# Stepwise replacements in an antibody Fv against an HMA domain-containing protein from Kriegella

## Starting design

The target is an HMA domain-containing protein from Kriegella; the sequence shown may be one domain of it. The binder is an antibody Fv, made of a VH and a VL chain. Every structure and every effect described here is computed, and none is measured at the bench.

Target sequence: MVEVYRTNIRDERQADFLVKRLQEKYPTYKINFDLEDCDNILRVEGKELSAQTEHICGILEDFGFKAIILEDIPNEVSNGIE

Starting design: VH: EVQLVESGGGLVQPGGSLRLSCVASGFTFSKYAMNWVRQAPGKGLEWLSYISRRGGRTYYADSVKGRFTISRDNAKNSMYLQMNSLRAEDTAVYYCVRDVDLLSDNPDDYGFQSWGQGTLVTVSS VL: DIVMTQSPLSLPVTPGEPASISCRSSQSFPKGMDKFLDWYLQKPGQSPQLLIYLLSYRASGVPDRFSGSGSGTDFTLKISRVEAEDVGVYYCMQYVEGRTFGQGTRLEIK

In silico complex, binder last:
């Protein structure tokens, strides 16, 4: 399962910090940012993601960021994060 | 070992142009965002510009916005700074600086830790 | 652009004594973003080296006599006991919005 979030993270160093925080909470998830995308995309791949959406958004909000899940993401955007 | 080598510096008159190059080796260049930082003689560090790993995003300091253009060619492991409308205040050593690798799980991979040796640009009548 | 203002600009210190360097931002950092500040040391004739990242974490190989702290607009680097090898110019850098160095603080042994 893959979920994609639009974020307001615009700095690679900020993104790297958040990936590490998220990875601590979700060690089995695949987590990455694509800041080349105009939506500053956070991509999360793992099991039972829909149960974790609020917690993932909450983690970003604890550091002053915003994340909004994108429910109808084109395949090319999801694949391009890689 | 990580190496960043700047070139293209030299003496130029005010209003002139120069193109700086940075050639990278010892790491996968396309995984890293890159920066230009300068230091005027006897002065402090000034961050100038950022380019994302694939070049889709660029940012500039106000002091150079509209005059300088950052670019990269990942096939050549190279980053560039096109400098136009040069002024005396642009006289400095220009450094190529590697940003972080977002795919690295190394917690010590924060900050500007890999710098080139710099190339001198002198803008003088 | 966010301006970072350092004080003092010159800091003569007797070896073994503490030193404190201030960095102030022109704008308050948004809530939760006041961690995005680094400290760098440029020793004579060398490229800058990272000392502190994410406000308060020491980079690899940096002695524990260096510590960083701060919030809002005011940030501090402290050296508990200055050693001769600590001579150089210290820069803060914010990366909340763009990237901006302070003007530098020159630490000297007197």
């Amino acid at each position: 399962m893959v979920e994609v979030y639009r974020t307001n993270i615009r700095d690679e160093r900020q993104a790297d910090f958040l990936v590490k925080r998220l990875q601590e909470k979700y060690p089995t998830y695949k987590i990455n940012f694509d800041l080349e995308d105009c939506d500053n995309i956070l991509r999360v791949e793992g099991k039972e993601l829909s149960a974790q959406t609020e917690h993932i958004c909450g983690i970003l909000e604890d550091f002053g960021f915003k994340a909004i899940i994108l429910e109808d993401i084109p395949n090319e955007v999801s694949n391009g994060i890689e | 070992e990580v190496q960043l080598v700047e070139s293209g510096g030299g003496l130029v008159q005010p209003g002139g142009s120069l193109r700086l190059s940075c050639v990278a080796s010892g790491f996968t260049f396309s995984k890293y965002a890159m920066n230009w930082v300068r230091q005027a003689p006897g002065k402090g560090l000034e961050w100038l510009s950022y380019i994302s790993r694939r070049g889709g995003r660029t940012y500039y300091a106000d002091s150079v916005k509209g005059r300088f253009t950052i670019s990269r060619d990942n096939a050549k492991n190279s980053m560039y700074l096109q400098m136009n409308s040069l002024r005396a205040e642009d006289t400095a050593v220009y450094y190529c600086v590697r940003d972080v690798d977002l795919l690295s799980d190394n917690p010590d991979d924060y900050g500007f830790q890999s710098w080139g040796q710099g190339t001198l640009v002198t803008v003088s009548s | 652009d966010i301006v970072m203002t350092q004080s003092p600009l010159s800091l003569p210190v007797t070896p073994g004594e503490p030193a404190s360097i201030s960095c102030r931002s022109s704008q308050s950092f948004p809530k939760g973003m006041d961690k995005f500040l680094d400290w760098y040391l440029q020793k004579p004739g060398q490229s800058p080296q990272l000392l502190i990242y994410l406000l308060s974490y020491r980079a690899s190989g940096v002695p524990d006599r260096f510590s960083g702290s701060g919030s809002g607009t005011d940030f501090t680097l402290k050296i508990s006991r200055v050693e001769a090898e600590d001579v150089g110019v210290y820069y803060c850098m914010q990366y909340v919005e763009g990237r901006t160095f302070g003007q530098g603080t020159r630490l000297e042994i007197k």

Numbering runs sequentially along each chain, so it differs from the usual antibody schemes. The starting Fv has no reliably predicted placement on the target, so its contacts cannot be described. Each step below applies one or more replacements to the incumbent, the best design so far.

## Step 1: VL R99H

The replacement is VL R99H, in CDR-L3. The grip of the R99H variant on the target is predicted to tighten, and it becomes the incumbent. With no dependable starting pose, there are no earlier contacts to compare. In the new model, His99 hydrogen-bonds to target Asp11 and Arg13. Histidine is smaller and less strongly charged than arginine, which probably suits a spot beside the basic Arg13.

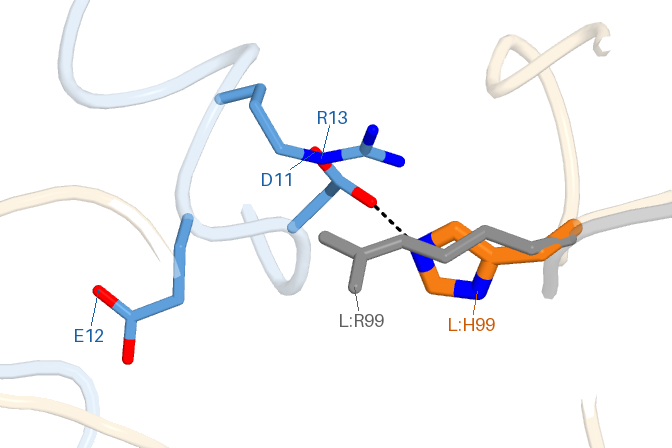
Close-up of VL R99H, with the old side chain in gray, the new one in orange and target residues Asp11, Glu12 and Arg13 in blue. Throughout, dashed lines are the polar contacts of just the one model drawn; the text counts only contacts that most of the models share.

## Step 2: VL F36Y + Y95W

The replacements are F36Y in CDR-L1 and Y95W in CDR-L3. Predicted effect on affinity, VL F36Y + Y95W: strongly detrimental. The incumbent stays. In it, Phe36 lies against target Gln14, Phe17 and Phe65, while Tyr95 touches Asp11 and Arg13 and bonds to Gln14 through its backbone. The variant loses its dependable pose. A hydroxyl among the target's phenylalanines may be unwelcome, as may the bulk of tryptophan, but the pair cannot be separated.

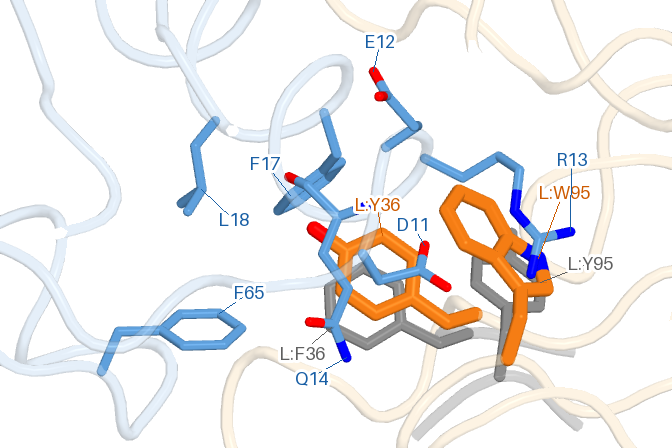
VL Y95W and F36Y laid onto the earlier design's pose, near target residues Arg13, Gln14, Phe17 and Phe65.

## Step 3: VL K31Y

The replacement is VL K31Y, in CDR-L1. If K31Y is made, binding to the target is likely to be comparable, and the incumbent stays. Lys31 has only glancing contact with target Asp62, Phe63 and Gly64, and Tyr31 has the same. With so little contact at stake, the exchange of charge for an aromatic ring presumably matters little.

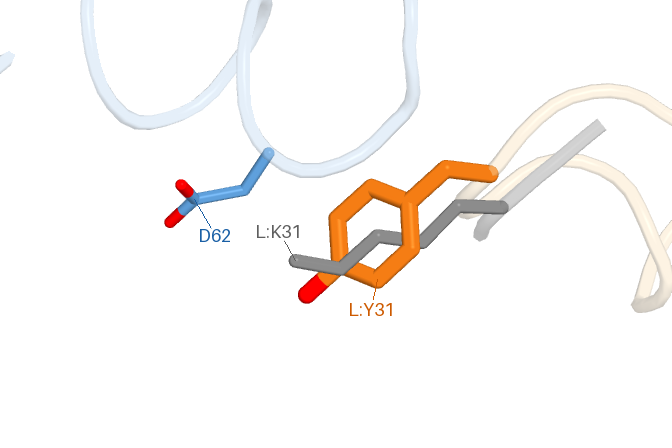
Close-up of VL K31Y, with target residue Asp62.

## Step 4: VH R54S + VL L54K

The replacements are VH R54S in CDR-H2 and VL L54K in CDR-L2. The grip of the VH R54S + VL L54K variant is predicted to loosen greatly, so the incumbent stays. VH Arg54 forms a salt bridge with target Asp34, lies against Glu36 and bonds to Glu36 through its backbone. VL Leu54 rests on Phe17. The variant has no trustworthy pose. Serine gives up the charge that pairs with Asp34, and lysine puts a charge beside an aromatic ring; either could contribute.

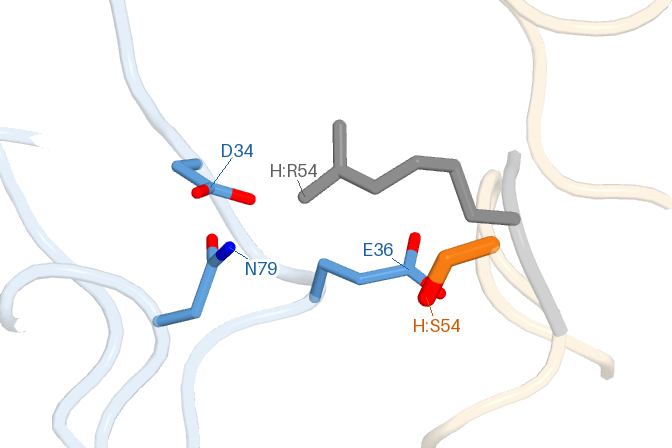
VH R54S laid onto the earlier design's pose, near target residues Asp34, Glu36 and Asn79.

## Step 5: VH S52N

The replacement is VH S52N, in CDR-H2. Predicted effect on affinity, VH S52N: detrimental. The incumbent stays. Ser52 hydrogen-bonds to target Glu36 and lies against it, whereas the asparagine variant has no well-defined pose. Asparagine is also polar, so its larger size may be the problem.

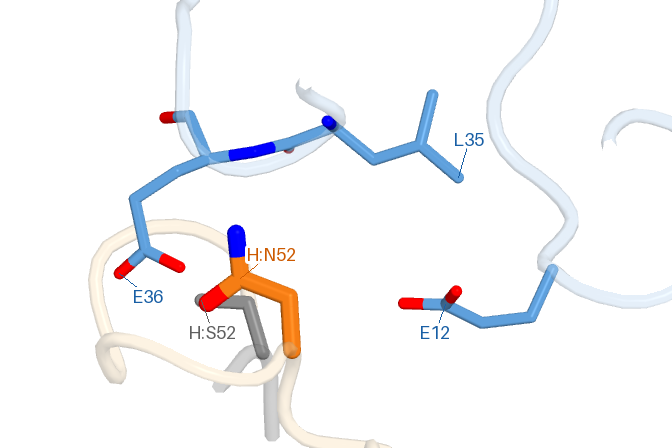
VH S52N laid onto the earlier design's pose, near target residues Glu12, Leu35 and Glu36.

## Step 6: VH Y59A + L103I + VL V96S

The replacements are VH Y59A in CDR-H2, VH L103I in CDR-H3 and VL V96S in CDR-L3. If all three are made, binding to the target is likely to be comparable, and the incumbent stays. Ala59 loses the hydrogen bond and contact that Tyr59 makes with target Arg10. Residue 103 only grazes Asn32 either way, and residue 96 keeps its backbone hydrogen bond to Gln14. Elsewhere, VH Arg53 gains a salt bridge with Asp34, which may offset the loss at Tyr59.

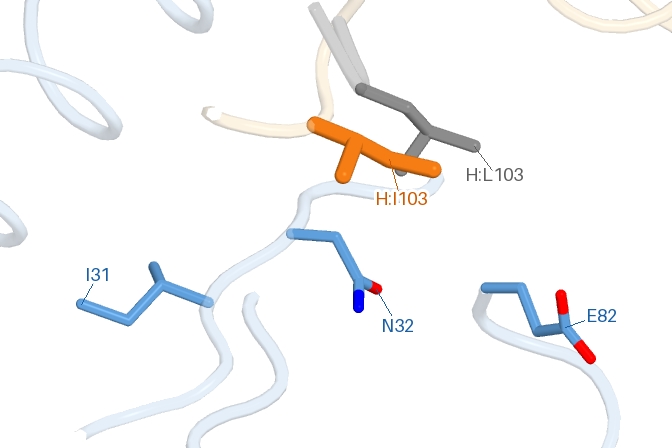
Close-up of VH L103I, with target residues Ile31, Asn32 and Glu82.

## Step 7: VL M33Q + K35I

The replacements are M33Q and K35I, both in CDR-L1. The grip of the VL M33Q + K35I variant on the target is predicted to tighten greatly. It becomes the incumbent, carrying both changes along with VL R99H. Met33 touches target Gly64 and Phe65; Gln33 keeps Phe65 and adds a side-chain hydrogen bond to the backbone of Phe63. Lys35 lies on Phe17, while Ile35 reaches both Phe17 and Phe63. An uncharged, greasy side chain plausibly suits these two aromatic residues better than lysine, though the pair's shares remain unknown.

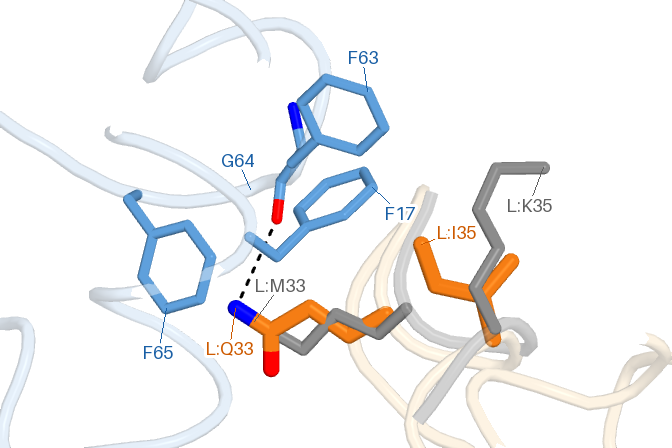
Close-up of VL M33Q and K35I, with target residues Phe17, Phe63, Gly64 and Phe65.

## Step 8: VH S52A + F112L + VL K31S

The replacements are VH S52A in CDR-H2, VH F112L in CDR-H3 and VL K31S in CDR-L1. Predicted effect on affinity, VH S52A + F112L + VL K31S: detrimental. The incumbent stays. Ala52 still touches target Glu36 but cannot keep serine's hydrogen bond to it. Residue 112 rests on Arg13 in both versions. At position 31, a hydrogen bond between the VL backbone and that of Gly64 disappears. The lost hydrogen bonds probably contribute, in proportions that cannot be told.

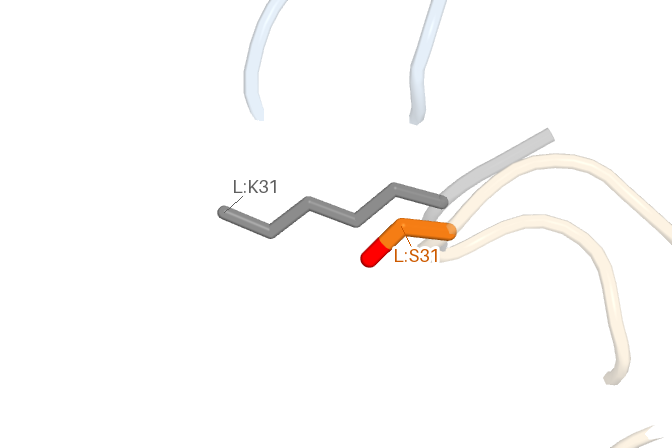
Close-up of VL K31S; no target residue is close enough to be drawn.

## Step 9: VH A33R + R57T

The replacements are A33R in CDR-H1 and R57T in CDR-H2. If VH A33R + R57T is made, binding to the target is likely to be poorer, and the incumbent stays. Ala33 touches target Glu12; Arg33 also touches Arg13, a residue of like charge. Arg57 sits near the similarly charged Arg10 and against Glu36, while Thr57 only grazes Leu35 and Glu36. The salt bridge between VH Arg54 and Asp34 also goes. Repulsion at Arg13 and the lost salt bridge may outweigh any relief at Arg10.

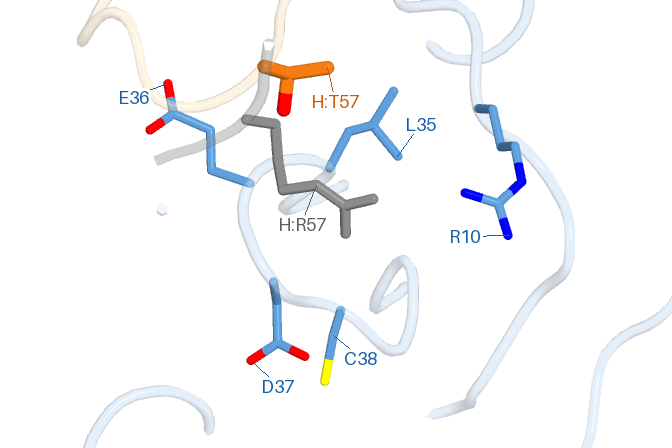
Close-up of VH R57T, with target residues Arg10, Leu35 and Glu36.

## Step 10: VH A33R + V100I

The replacements are A33R in CDR-H1 and V100I in CDR-H3. The grip of the VH A33R + V100I variant is predicted to loosen greatly, so the incumbent stays. This time Arg33 forms salt bridges with target Asp11 and Glu12, and residue 100 keeps its contacts with Glu12, Arg13 and Asp16. VH Tyr50, however, loses its hydrogen bond and contact with Glu12. That loss may matter, but the contacts do not account for so large a drop.

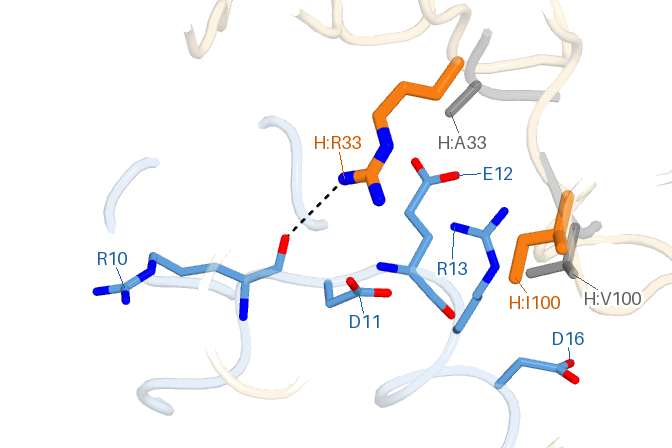
Close-up of VH V100I and A33R, with target residues Asp11, Glu12, Arg13 and Asp16.

## Step 11: VH Y59Q + VL I35L + F36M

The replacements are VH Y59Q in CDR-H2, with VL I35L and F36M in CDR-L1. Predicted effect on affinity, VH Y59Q + VL I35L + F36M: strongly detrimental. The incumbent stays. VH residue 59 only grazes target Arg10 before and after. Leu35 keeps Phe17 but loses Phe63, and Met36 retains phenylalanine's contacts with Gln14, Phe17 and Phe65. The missing Phe63 contact and the loss of an aromatic ring may both count, yet the contacts alone do not explain the size of the effect.

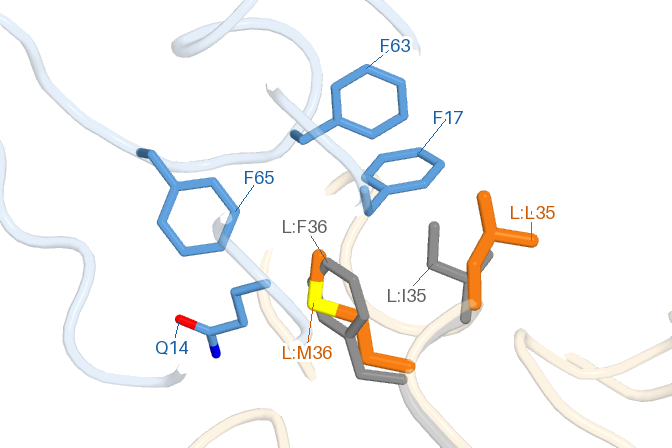
Close-up of VL F36M and I35L, with target residues Gln14, Phe17, Phe63 and Phe65.

## Step 12: VH G55L + VL F36Y

The replacements are VH G55L in CDR-H2 and VL F36Y in CDR-L1. If VH G55L + VL F36Y is made, binding to the target is likely to be much poorer, and the incumbent stays. Gly55 brushes target Glu36, while Phe36 lies against Gln14, Phe17 and Phe65. The variant has no dependable pose. Leucine's bulk beside Glu36 and tyrosine's hydroxyl among aromatic residues are both plausible causes.

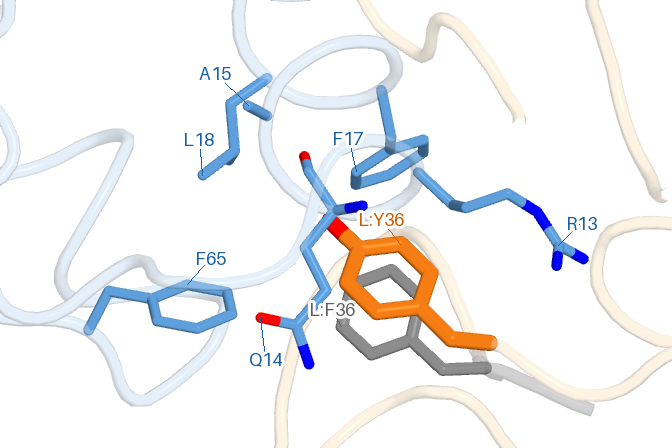
VL F36Y laid onto the earlier design's pose, near target residues Gln14, Phe17 and Phe65.

## Step 13: VH Y50Q + F112H

The replacements are Y50Q in CDR-H2 and F112H in CDR-H3. The grip of the VH Y50Q + F112H variant on the target is predicted to tighten. It becomes the incumbent, adding both changes to VL R99H, M33Q and K35I. Locally, contacts weaken: Gln50 only grazes target Asp11 and Glu12, where Tyr50 hydrogen-bonds to Glu12, and His112 gives up phenylalanine's contact with Arg13. Elsewhere, VH Arg53 gains a salt bridge with Asp16, and Arg57 gains hydrogen bonds to Asn40 and the backbone of Leu35. These may compensate, but the explanation is incomplete.

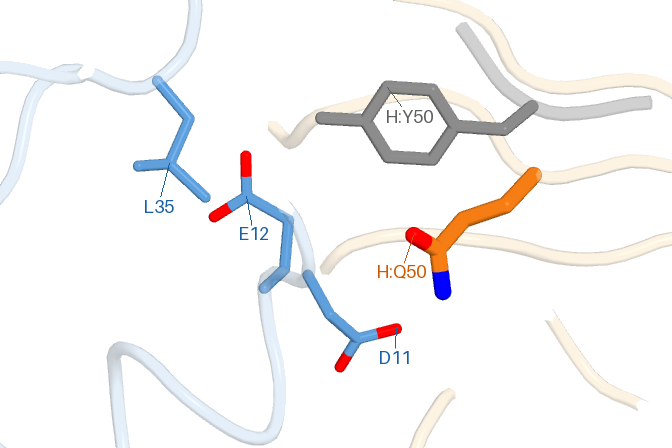
Close-up of VH Y50Q, with target residues Asp11, Glu12 and Leu35.

## Step 14: VL G32P + Q33K

The replacements are G32P and Q33K, both in CDR-L1. Predicted effect on affinity, VL G32P + Q33K: detrimental. The incumbent stays. Pro32 makes fuller contact with target Asp62 and Phe63 than Gly32 does. Gln33 hydrogen-bonds to the backbones of Phe63 and Gly64; Lys33 keeps only the Gly64 bond. VL Ile35 also loses Phe63, and VL Tyr40 its hydrogen bond to Arg13. These losses probably outweigh proline's added contact.

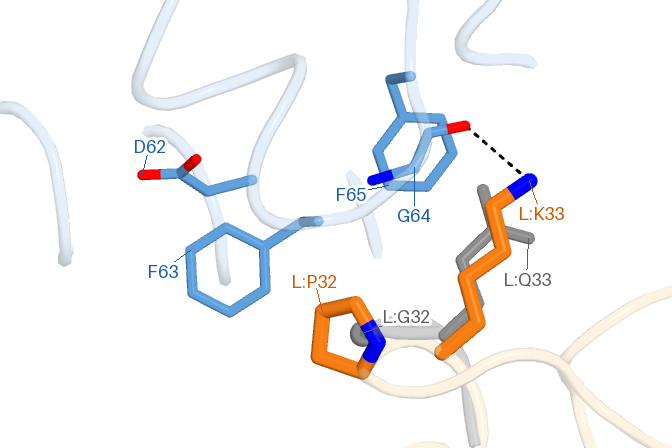
Close-up of VL Q33K and G32P, with target residues Asp62, Phe63, Gly64 and Phe65.

## Step 15: VH A33R + R57T + VL Y95F

The replacements are VH A33R in CDR-H1, VH R57T in CDR-H2 and VL Y95F in CDR-L3. If all three are made, binding to the target is likely to be better, and the variant becomes the incumbent with all three added. Arg33 touches target Glu12 and forms a salt bridge with Asp16. Thr57 rests on Glu36, giving up arginine's hydrogen bonds but also its closeness to Arg10. Phe95 keeps its contact with Arg13 and its backbone bond to Gln14. Opposite charges at Arg33 and Asp16 offer a likely partial reason. The VH pair fares worse in step 9, on a different background and without Y95F, so context appears to matter.

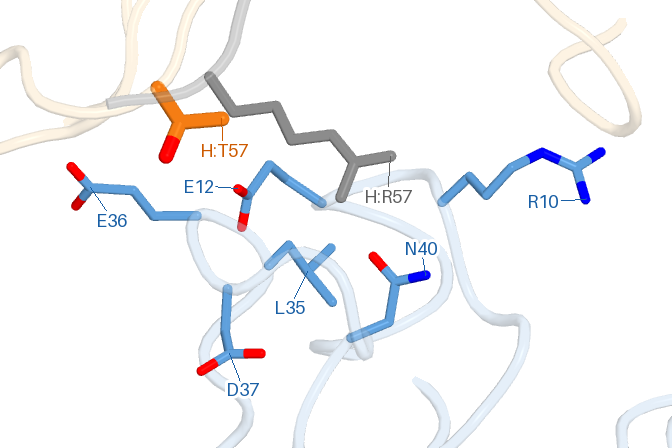
Close-up of VH R57T, with target residues Arg10, Leu35, Glu36 and Asn40.

## Step 16: VH R33S + V100I

The replacements are R33S in CDR-H1 and V100I in CDR-H3. The grip of the VH R33S + V100I variant is predicted to loosen, so the incumbent stays. Ser33 still touches target Glu12 but loses the salt bridge with Asp16. Residue 100 rests on Arg13 in both versions. VH Tyr59 also loses its hydrogen bond and contact with Glu12. Losing the positive charge at position 33 is a plausible cause, though V100I cannot be excluded.

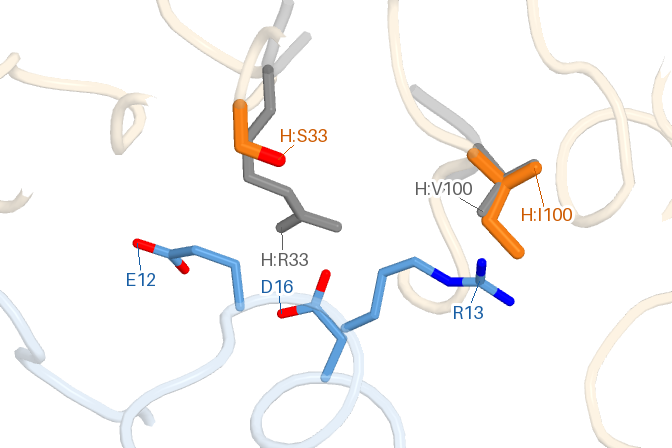
Close-up of VH R33S and V100I, with target residues Glu12, Arg13 and Asp16.

## Step 17: VH L103W + VL L54A

The replacements are VH L103W in CDR-H3 and VL L54A in CDR-L2. Predicted effect on affinity, VH L103W + VL L54A: strongly detrimental. The incumbent stays. Leu103 lies against target Asp16, Val19 and Lys20; Trp103 keeps Val19 but shifts to Ile31 and Asn32. VL residue 54 still touches Phe17 as alanine. VH Tyr110 loses its contact with Lys20, and VH Arg33 moves close to the like-charged Arg13. Tryptophan's bulk may disturb this region, while alanine offers less greasy surface to Phe17.

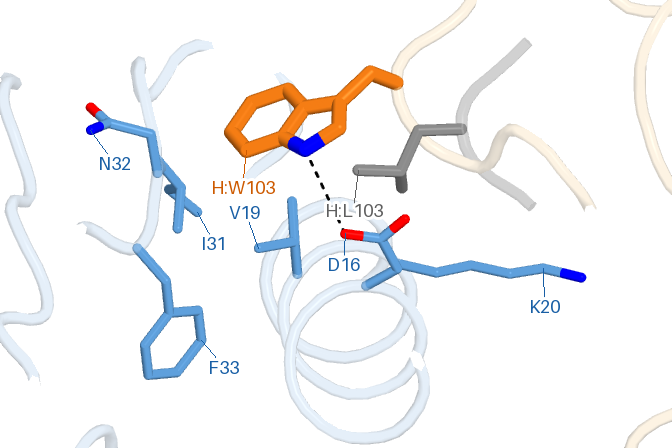
Close-up of VH L103W, with target residues Asp16, Val19, Lys20, Ile31 and Asn32.

## Step 18: VL K31N + Q33M + H99R

The replacements are K31N and Q33M in CDR-L1 and H99R in CDR-L3. If all three are made, binding to the target is likely to be poorer, and the incumbent stays. Asn31 loses the backbone-to-backbone hydrogen bond with target Gly64, and Met33 loses glutamine's bond to the backbone of Phe63. Arg99 exchanges histidine's hydrogen bond to Asp11 for a salt bridge, but sits close to the like-charged Arg13. That repulsion and the lost hydrogen bonds may act together.

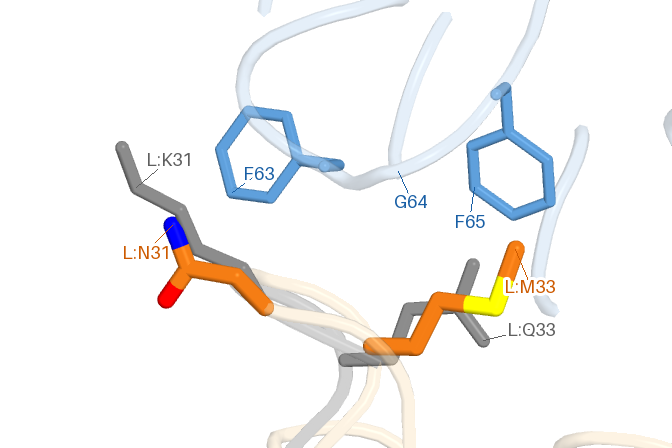
Close-up of VL Q33M and K31N, with target residues Phe63, Gly64 and Phe65.

## Final design

The best design overall is the one from step 15. It carries VH A33R, Y50Q, R57T and F112H with VL M33Q, K35I, Y95F and R99H. It is predicted to bind far better than the starting design, with a confidently modelled interface.

Final design: VH: EVQLVESGGGLVQPGGSLRLSCVASGFTFSKYRMNWVRQAPGKGLEWLSQISRRGGTTYYADSVKGRFTISRDNAKNSMYLQMNSLRAEDTAVYYCVRDVDLLSDNPDDYGHQSWGQGTLVTVSS VL: DIVMTQSPLSLPVTPGEPASISCRSSQSFPKGQDIFLDWYLQKPGQSPQLLIYLLSYRASGVPDRFSGSGSGTDFTLKISRVEAEDVGVYYCMQFVEGHTFGQGTRLEIK

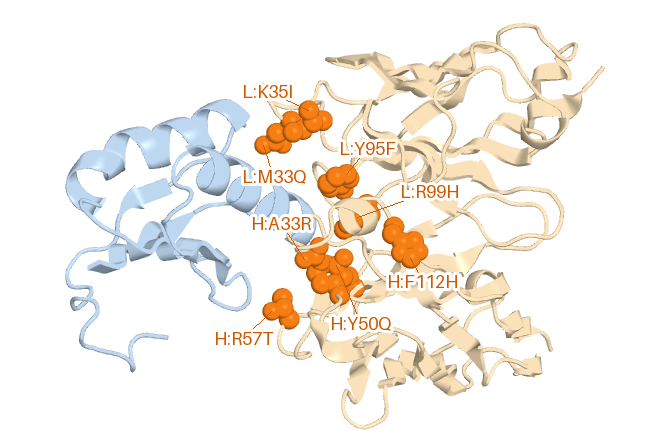
The whole final complex, with the target in pale blue, the binder in pale orange and the side chains that differ from the start as orange spheres.

## What this target wants from a binder

The predictions favor a greasy VL surface against target Phe17, Phe63 and Phe65. Phe36, Ile35 and Leu54 supply it, and every set that alters one of them from these residues fares much worse. F36Y appears in two such sets, so a hydroxyl there looks risky, though neither set isolates it. Beside this patch, VL position 33 favors an uncharged polar side chain: Gln33 reaches the backbone of Phe63, and sets replacing it with lysine or methionine are poorer.

Around Arg13, the predictions favor restraint with positive charge. VL His99 is supported by a single replacement, and the set restoring arginine is poorer. VL position 95 accepts phenylalanine within a successful set.

On the VH side, a positive charge at position 33 can pair with Asp16, but its value depends on context: A33R accompanies two poorer variants before it appears in a better one. Small Ser52 is favored near Glu36, since asparagine alone is poorer and alanine belongs to a poorer set. Leu103 suits the surface formed by Asp16, Val19 and Lys20; isoleucine is tolerated in an earlier set, while tryptophan belongs to a much poorer one.

Some positions seem more forgiving. VL Lys31 can become tyrosine at no predicted cost, although sets with serine or asparagine there lose its backbone bond to Gly64 and do worse. Overall, the predictions favor greasy side chains for the phenylalanines, opposite charges for the acidic and basic residues, and caution with added bulk or like charges.